Q: What surface of the target does this nanobody cover? The target is the chaperone NapD from Rhodocyclales: MNTTASEAISISSLIVGAQPAKAAAVRASLGTLAGVEVHAVTEDGRMIVTVEAASDDATVQAFETIRRLPGVLSAAMVYHRYESDPDGEV

The starting nanobody, numbered sequentially along its chain, is: QVQLVESGGGLVQAGGSLRLSCAASRSIDILVNAGWYRQAPGKQRELVADIGIKGNTRYADSVKGRFTIARDNAKNTAYLQMNSLKPEDTAVYYCNAEIVDGTILYLWGQGTQVTVSS

Here is the predicted structure of the unmutated complex.
């Protein structure tokens, strides 16, 4: 239930695996999903992906959607984090 | 044989500051996620702070407002700025990171001692 003005955004990191020949198609499919971003693709077809979602349930549903995309061989969540404080402090 | 290299630890008076750095031993493709864990004698290793590829951060309650984690993506380096240090911050601090270097690697540093005297 979202009853306040502030929203917590959950950011999760995933490794998504695809056959190398299907990696471009999988990346394109991932690009259609709200809150999903591909940051890197390795030579063996694995992708570093983040999922931004408003709740743990939304994160789980996004994860399940990704696992069922055509060409996806595996998806594993590595970390689950909430939105950070402002960047730029060193 | 990529390794994580920590620097910046040492002995400091209470109320002082230290800045820890964590970098790969050679050039890598991407620093994905990085974090600092600490372990005092007789205690379990605990998360201090981590930072994700989107700049998203997480802090242990005991360090919020005093410690700041940051990353420099051009150098693939993570930093932990530790201010207002207390004797209870005394521990070995370990860097842990997920990197891309042709493939995906999960690495721990060797640890750096931080000692805060009263």
């Amino acid at each position: 239930m979202n009853t306040t003005a502030s929203e917590a955004i959950s950011i999760s990191s995933l490794i998504v695996g695809a056959q190398p020949a299907k990696a471009a198609a999988v990346r394109a499919s991932l690009g259609t999903l709200a809150g999903v971003e591909v940051h890197a693709v390795t030579e063996d077809g694995r992708m570093i992906v983040t999922v931004e979602a408003a709740s743990d349930d939304a994160t789980v549903q996004a994860f399940e959607t990704i696992r069922r995309l055509p060409g996806v061989l595996s998806a594993a969540m590595v970390y689950h984090r909430y939105e950070s404080d402002p960047d730029g402090e060193v | 044989q990529v390794q994580l290299v920590e620097s910046g630890g040492g002995l400091v008076q209470a109320g002082g500051s230290l800045r820890l750095s964590c970098a790969a031993s050679r050039s890598i493709d991407i620093l994905v996620n990085a974090g600092w864990y600490r372990q005092a004698p007789g205690k379990q290793r605990e998360l201090v702070a981590d930072i994700g590829i989107k700049g998203n951060t997480r802090y242990a309650d005991s360090v919020k407002g005093r410690f700041t984690i940051a990353r420099d993506n051009a150098k693939n380096t993570a930093y932990l700025q530790m201010n207002s240090l207390k004797p209870e911050d005394t521990a070995v601090y370990y860097c842990n990171a997920e990197i891309v270097d042709g493939t995906i690697l999960y690495l721990w540093g060797q640890g750096t001692q931080v000692t805060v005297s009263s």

A: It covers a face built from strands, where NapD's hydrophobic I11, I15, I48 and V78 lie among charged residues such as E37, R46 and E52. All structures and binding changes here are computational predictions, not observations.

Q: The first candidate carries I51L and R58L in CDR2, and I104R in CDR3. I51 has no consistent partner, R58 sits near NapD's like-charged R81, and I104 nestles against its I15, T42, R46 and I48. What happens?

A: It scores far below the start, with no reliable pose. Arginine probably suits neither the target's isoleucines nor its positive R46, though the edits are not separated.

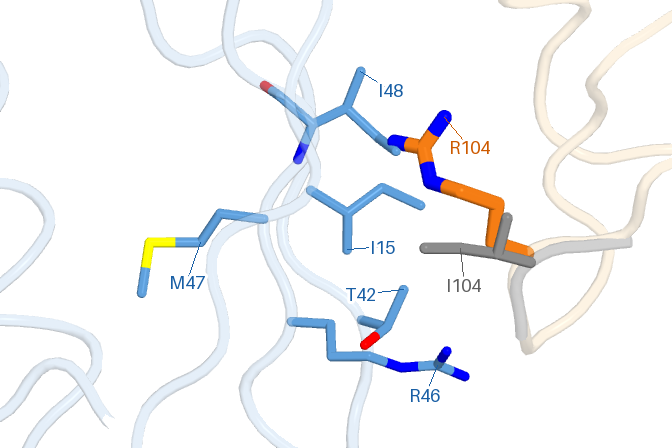
I104R overlaid on the earlier pose, with the old side chain gray, the new one orange, and NapD's I15, T42, R46 and I48 blue. Here and below, any dashes link polar atoms that lie close in one sampled model; the text counts only contacts that most of the models share.

Q: What about I51L, G52S and K54L in CDR2? Only K54 has steady contacts, lying against NapD's I11, H39 and T50 and forming salt bridges with its E37 and E52.

A: The modelled interaction gets much weaker, and no convincing pose emerges. Losing the salt bridges is a plausible cause.

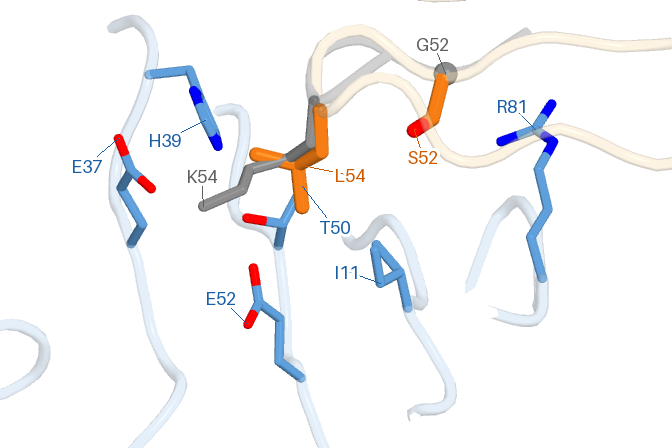
K54L and G52S on the earlier pose, near NapD's I11, E37 and E52.

Q: And I30L, Y59W and G102K? I30 in CDR1 grazes NapD's H39 and A40, Y59 in CDR2 has no regular partner, and G102 in CDR3 brushes NapD's T42 and E43.

A: This scores above the start and becomes the running best. In a shifted pose, L30 rests on NapD's H39 and I48, and K102 makes a backbone-to-backbone hydrogen bond with its E43. The binder also gains contacts with NapD's H80 and R81, so the benefit may be distributed.

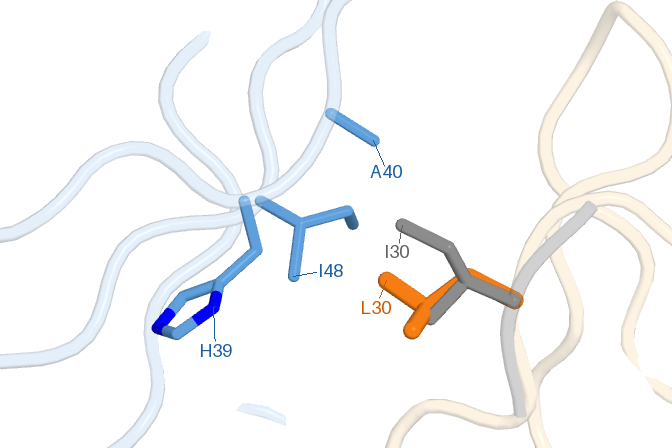
I30L beside NapD's H39, A40 and I48, with the old binder laid onto the new pose.

Q: How do V32L, T103V and I104L fare? V32 in CDR1 touches NapD's I48, T103 in CDR3 hydrogen-bonds to its R46, and I104 fills the patch around its I15.

A: The candidate is expected to be a much weaker binder and cannot be placed reliably. Valine lacks threonine's hydroxyl, and the leucines may fit poorly despite being hydrophobic.

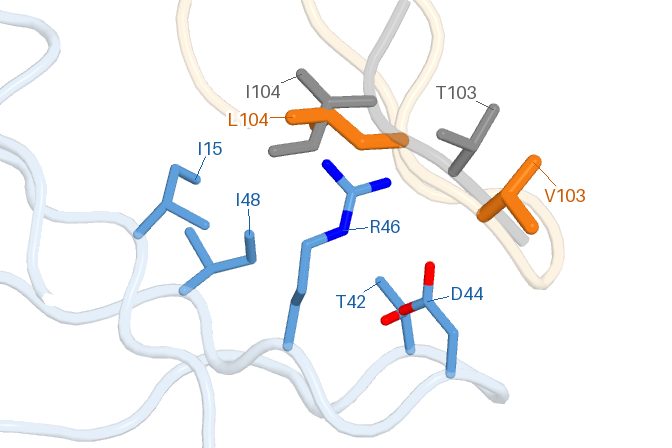
I104L and T103V with NapD's I15, T42, R46 and I48.

Q: Consider L30R, V32L and E98L. L30 meets NapD's H39 and I48, V32 shares that I48, and E98 in CDR3 leans on NapD's V78.

A: They are predicted to diminish binding greatly, leaving no dependable pose. Charge or extra bulk near NapD's I48 could be responsible.

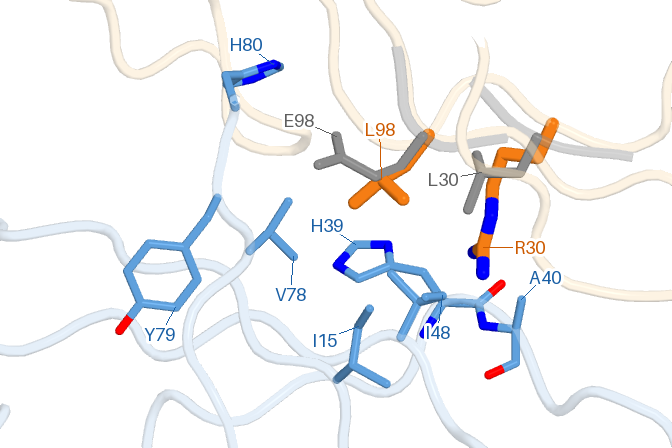
E98L and L30R on the earlier pose, near NapD's H39, I48 and V78.

Q: What of G35N in CDR1 and D50Y in CDR2? G35 skims NapD's H80, while D50 presses against it.

A: The pair is predicted to boost binding and is carried forward. N35 only grazes NapD's H80, Y50 grazes its S13 and H80, and some packing elsewhere disappears. The contacts do not explain the gain.

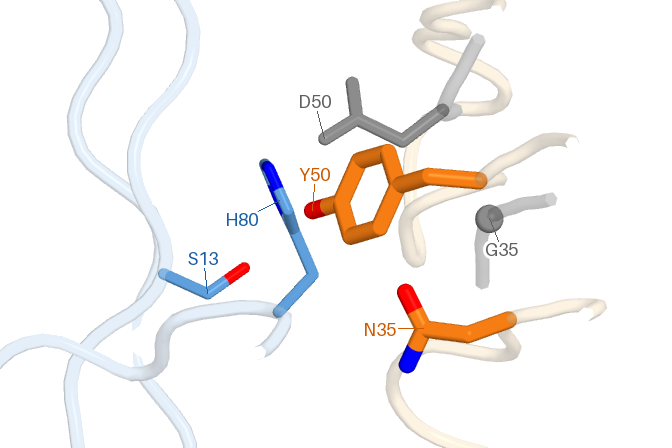
D50Y and G35N with NapD's S13 and H80.

Q: Suppose Y50L, I53G and Y106T follow. Y50 has those light contacts, I53 in CDR2 rests on NapD's H39, and Y106 in CDR3 brushes its I15.

A: That scores far below the running best, without a credible pose. Glycine removes a packing side chain and may loosen CDR2.

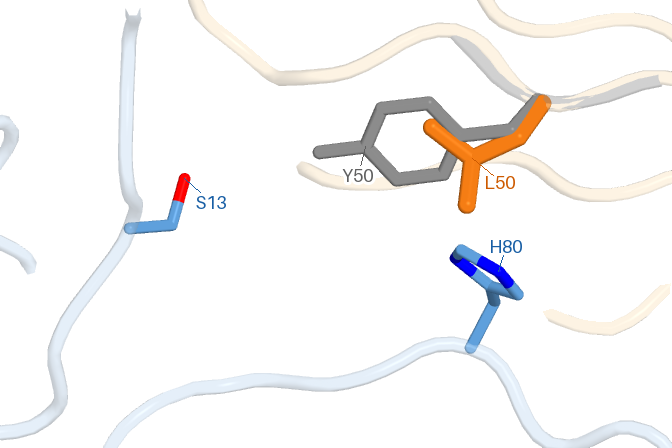
Y50L on the earlier pose, beside NapD's S13 and H80.

Q: And Y50H, K102R and I104D? Y50 skims NapD's S13 and H80, K102 skims its T42 and E43, and I104 occupies its usual patch.

A: Predicted binding is much weaker, and the placement is uncertain. Burying aspartate against the target's isoleucines is probably costly.

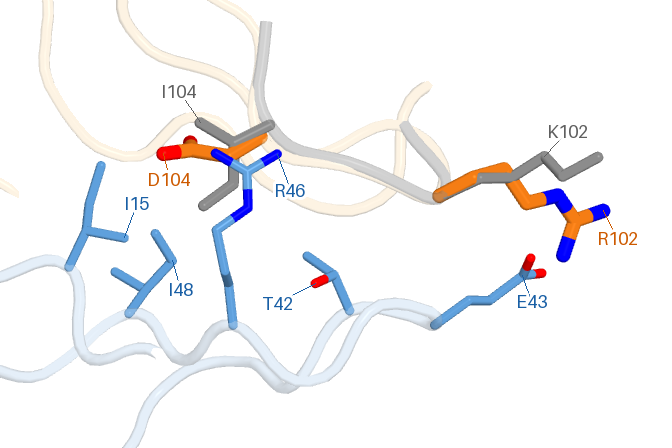
I104D and K102R on the earlier pose, with NapD's I15, E43, R46 and I48.

Q: What do K54Y and Y106V do? K54 lies along NapD's I11, H39 and T50 and pairs with its E37, while Y106 just reaches its I15.

A: They are predicted to diminish binding sharply, and no clear pose forms. Tyrosine cannot replace lysine's charge, which again suggests that the salt bridge matters.

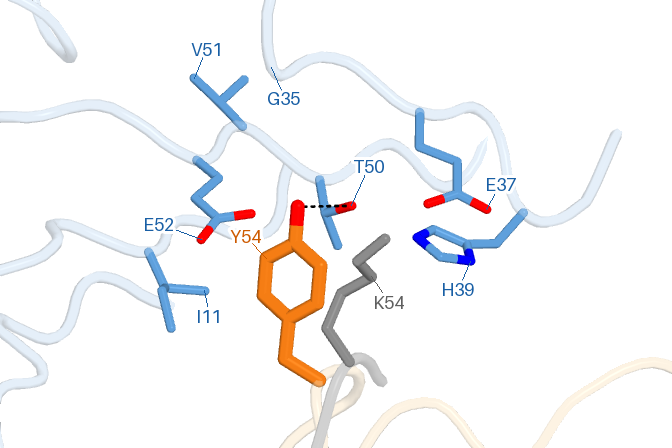
K54Y among NapD's I11, E37, H39, T50 and E52.

Q: How about Y50H and W59F? Y50 lightly touches NapD's S13 and H80, and W59 has no steady partner.

A: The candidate scores about level with the running best, which stays. The pose moves: H50 settles on NapD's H80 and binder N96 on its Y82, but binder N33 loses a hydrogen bond to its S13. These changes may cancel.

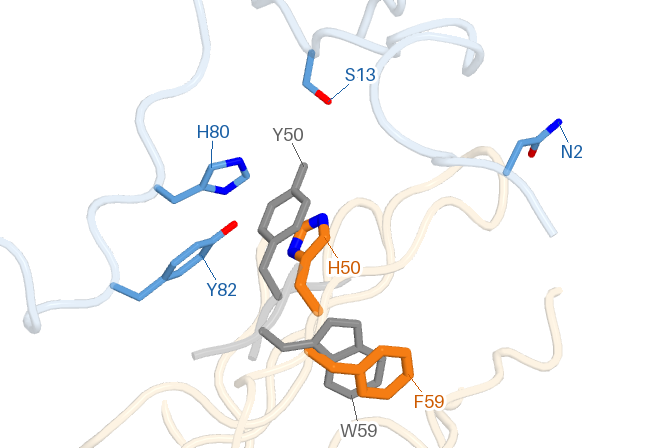
Y50H and W59F with NapD's S13, H80 and Y82.

Q: Take T103P and I104S, replacing the hydrogen-bond partner of NapD's R46 and the isoleucine packed beside it.

A: The modelled interaction gets far weaker, with no trustworthy pose. Proline may distort CDR3, and serine offers little hydrophobic surface.

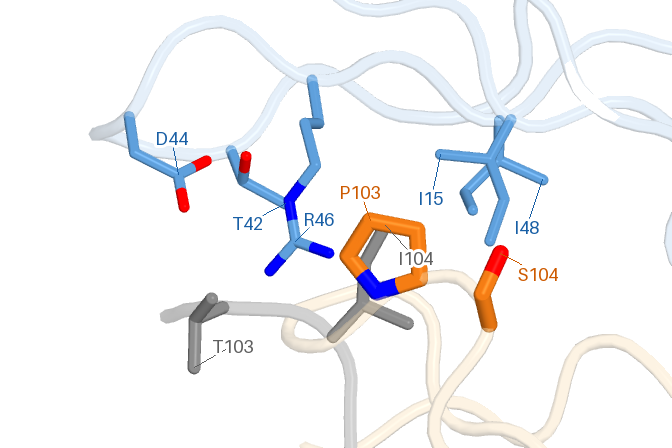
I104S and T103P on the earlier pose, near NapD's I15, T42, R46 and I48.

Q: What about L30M, Y50S and I104P? L30 now only grazes NapD's H39 and A40, Y50 grazes its S13 and H80, and I104 remains well packed.

A: This scores far below the running best and lacks a reliable pose. Proline at the well-packed position is the likeliest culprit, though it is not isolated.

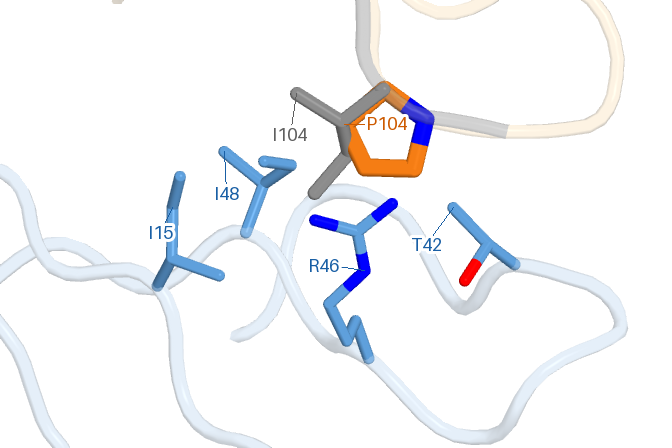
I104P on the earlier pose, against NapD's I15, T42, R46 and I48.

Q: And I104V with Y106R? I104 covers NapD's I15, T42, R46 and I48, and Y106 brushes that I15.

A: Predicted binding is essentially unchanged, so neither is kept. In a shifted pose, V104 packs only against NapD's R46, R106 grazes its V78, and hydrogen bonds to its S13 and R46 disappear. Valine, branched like isoleucine, seems tolerable in this pairing.

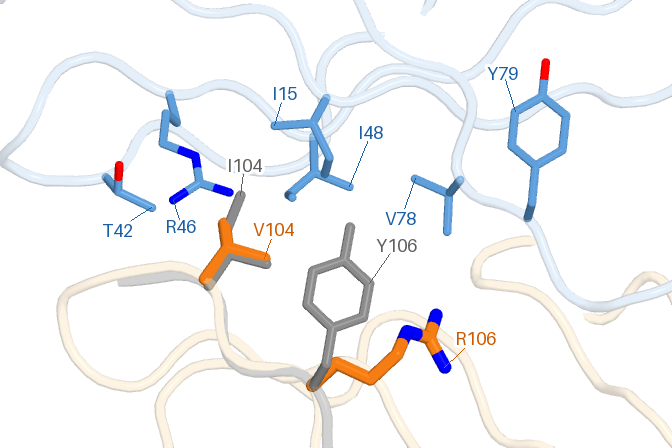
I104V and Y106R with NapD's I15, R46 and V78.

Q: What comes of R58Q and E98L? R58 currently has no stable contact, and E98 lies on NapD's V78.

A: This is expected to be a stronger binder and becomes the running best. L98 spans NapD's I15 and V78, while Q58 stays free. Binder Y37 gains a hydrogen bond to the backbone of NapD's Y82, and binder N33 loses its own to NapD's S13. Leucine plausibly suits the hydrophobic spot better than glutamate, though R58Q may contribute.

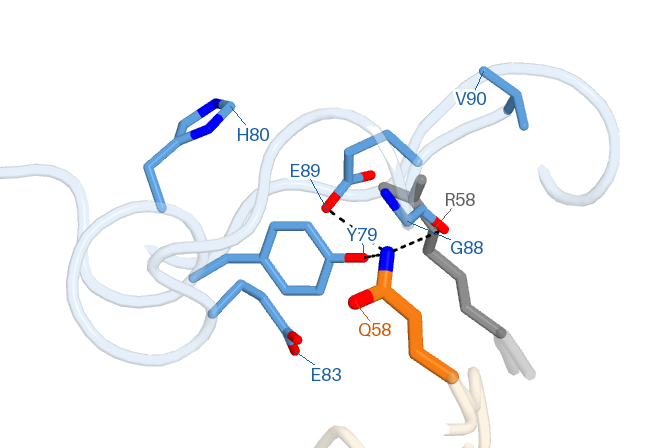
R58Q with NapD's Y79, H80 and E83.

Q: How do V32L and K54L compare? V32 touches NapD's I48, and K54 packs along its I11, H39 and T50 while bridging to its E37 and E52.

A: The candidate scores far below the running best. L32 still meets NapD's I48, but L54 keeps only packing with its T50 and E52. The lost charge is a likely reason, although every candidate with V32L also fares badly.

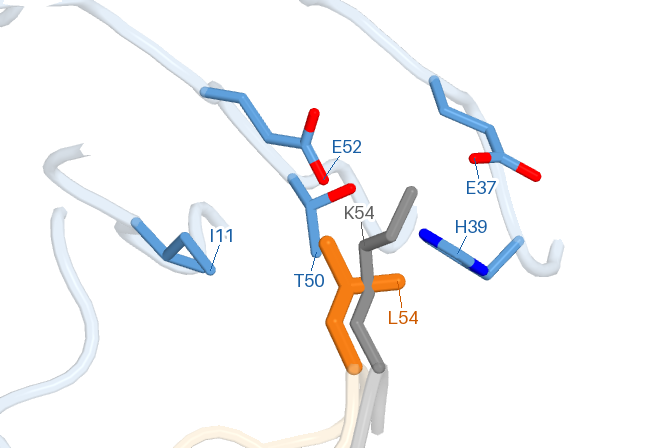
K54L among NapD's I11, E37, H39, T50 and E52.

Q: What if Y50D and Q58R restore the starting residues? Y50 just reaches NapD's S13, and Q58 has no lasting contact.

A: The modelled interaction gets much weaker, with no settled pose. Such sparse contacts offer no clear explanation.

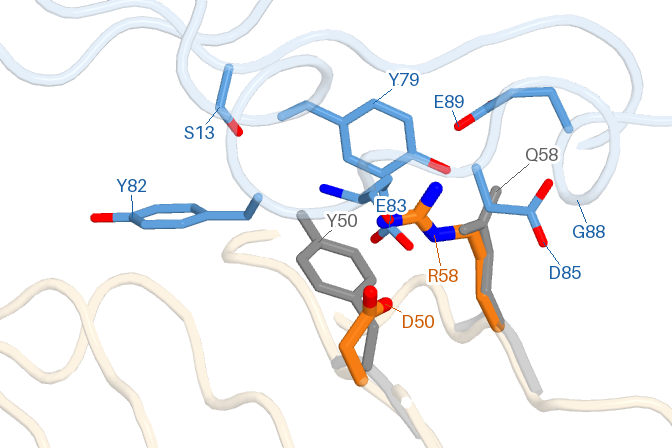
Q58R and Y50D on the earlier pose, near NapD's S13, Y79 and E83.

Q: And I53Y, Q58L and Y106V? Only I53 has a steady partner, NapD's H39.

A: This is expected to be a far weaker binder, and its pose is unresolved. Tyrosine may be too bulky where glycine may be too small, but neither edit comes alone.

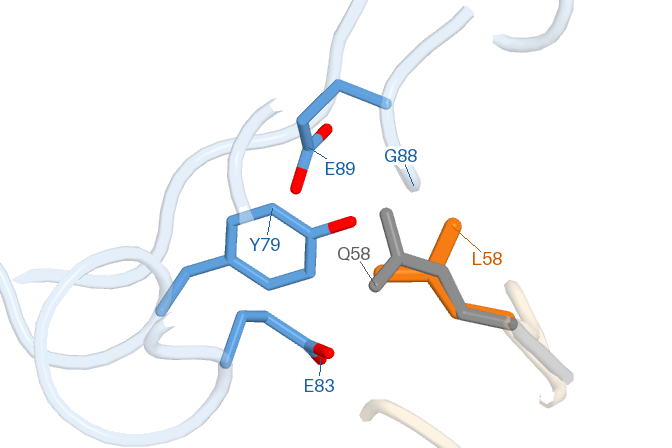
Q58L on the earlier pose, with NapD's Y79, E83 and E89.

Q: Consider N33L, Y50T and Q58R. N33 in CDR1 skims NapD's V78, Y50 skims its S13, and Q58 is unengaged.

A: It scores about the same, and the running best stands. L33 and binder T50 pack against NapD's Y79, which R58 grazes. Binder K54 loses its hold on NapD's H39 and its salt bridge to E52 there, perhaps offsetting the gain.

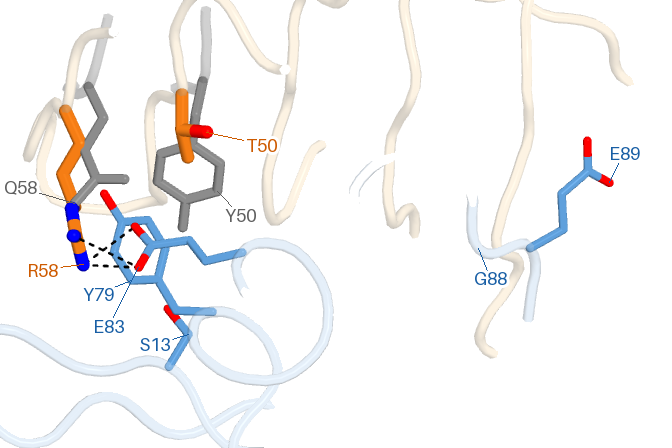
Q58R and Y50T with NapD's S13, Y79 and E83.

Q: What about N33L, N35L and Y50T? The old residues lightly touch NapD's V78, E83 and S13, respectively.

A: They are predicted to boost binding and are kept. The pose shifts, L33 and binder T50 pack against NapD's Y79, and the threonine also hydrogen-bonds to it. Q58 meets NapD's R81, L35 has no steady partner, and K54 suffers the same losses. The advantage over the previous candidate could come from L35, from keeping Q58, or both.

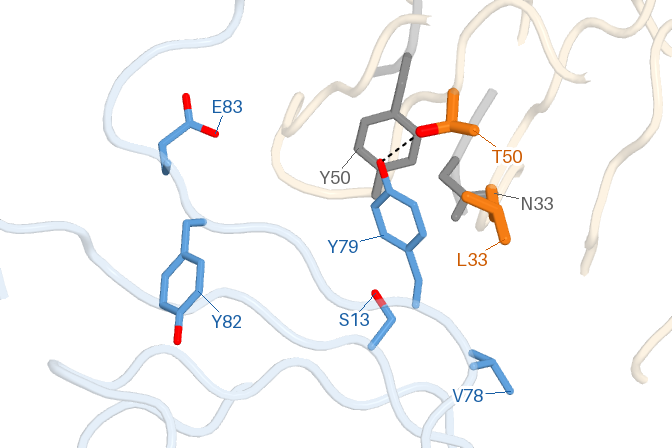
Y50T and N33L with NapD's S13, V78 and Y79.

Q: Which design is best overall?

A: That one, carrying I30L, N33L, G35L, D50T, R58Q, Y59W, E98L and G102K. It scores far above the start, with a moderately confident predicted interface. Its sequence is: QVQLVESGGGLVQAGGSLRLSCAASRSIDLLVLALWYRQAPGKQRELVATIGIKGNTQWADSVKGRFTIARDNAKNTAYLQMNSLKPEDTAVYYCNALIVDKTILYLWGQGTQVTVSS

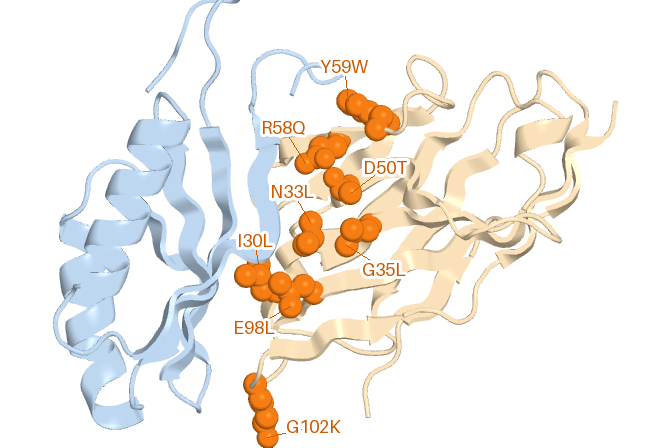
The final complex, with NapD pale blue, the binder pale orange, and side chains that differ from the start as orange spheres.

Q: What does this target want from a binder?

A: The predictions favor lysine at binder position 54, paired with NapD's E37, and isoleucine at 104 against its I15, T42, R46 and I48, with T103 hydrogen-bonding to that R46. They favor moderately sized hydrophobic side chains at 30 and 53 for NapD's H39, at 32 and 100 for its I48, and at 98 for its V78. Leucine at 33 and threonine at 50 suit its Y79, while binder Q58 and W59 reach its R81 and its P86 and D87, respectively.

They disfavor removing the charge at 54, putting charged, polar or proline residues at 104, enlarging V32, or drastically resizing I53. Because the edits come in groups, each of these preferences remains an inference.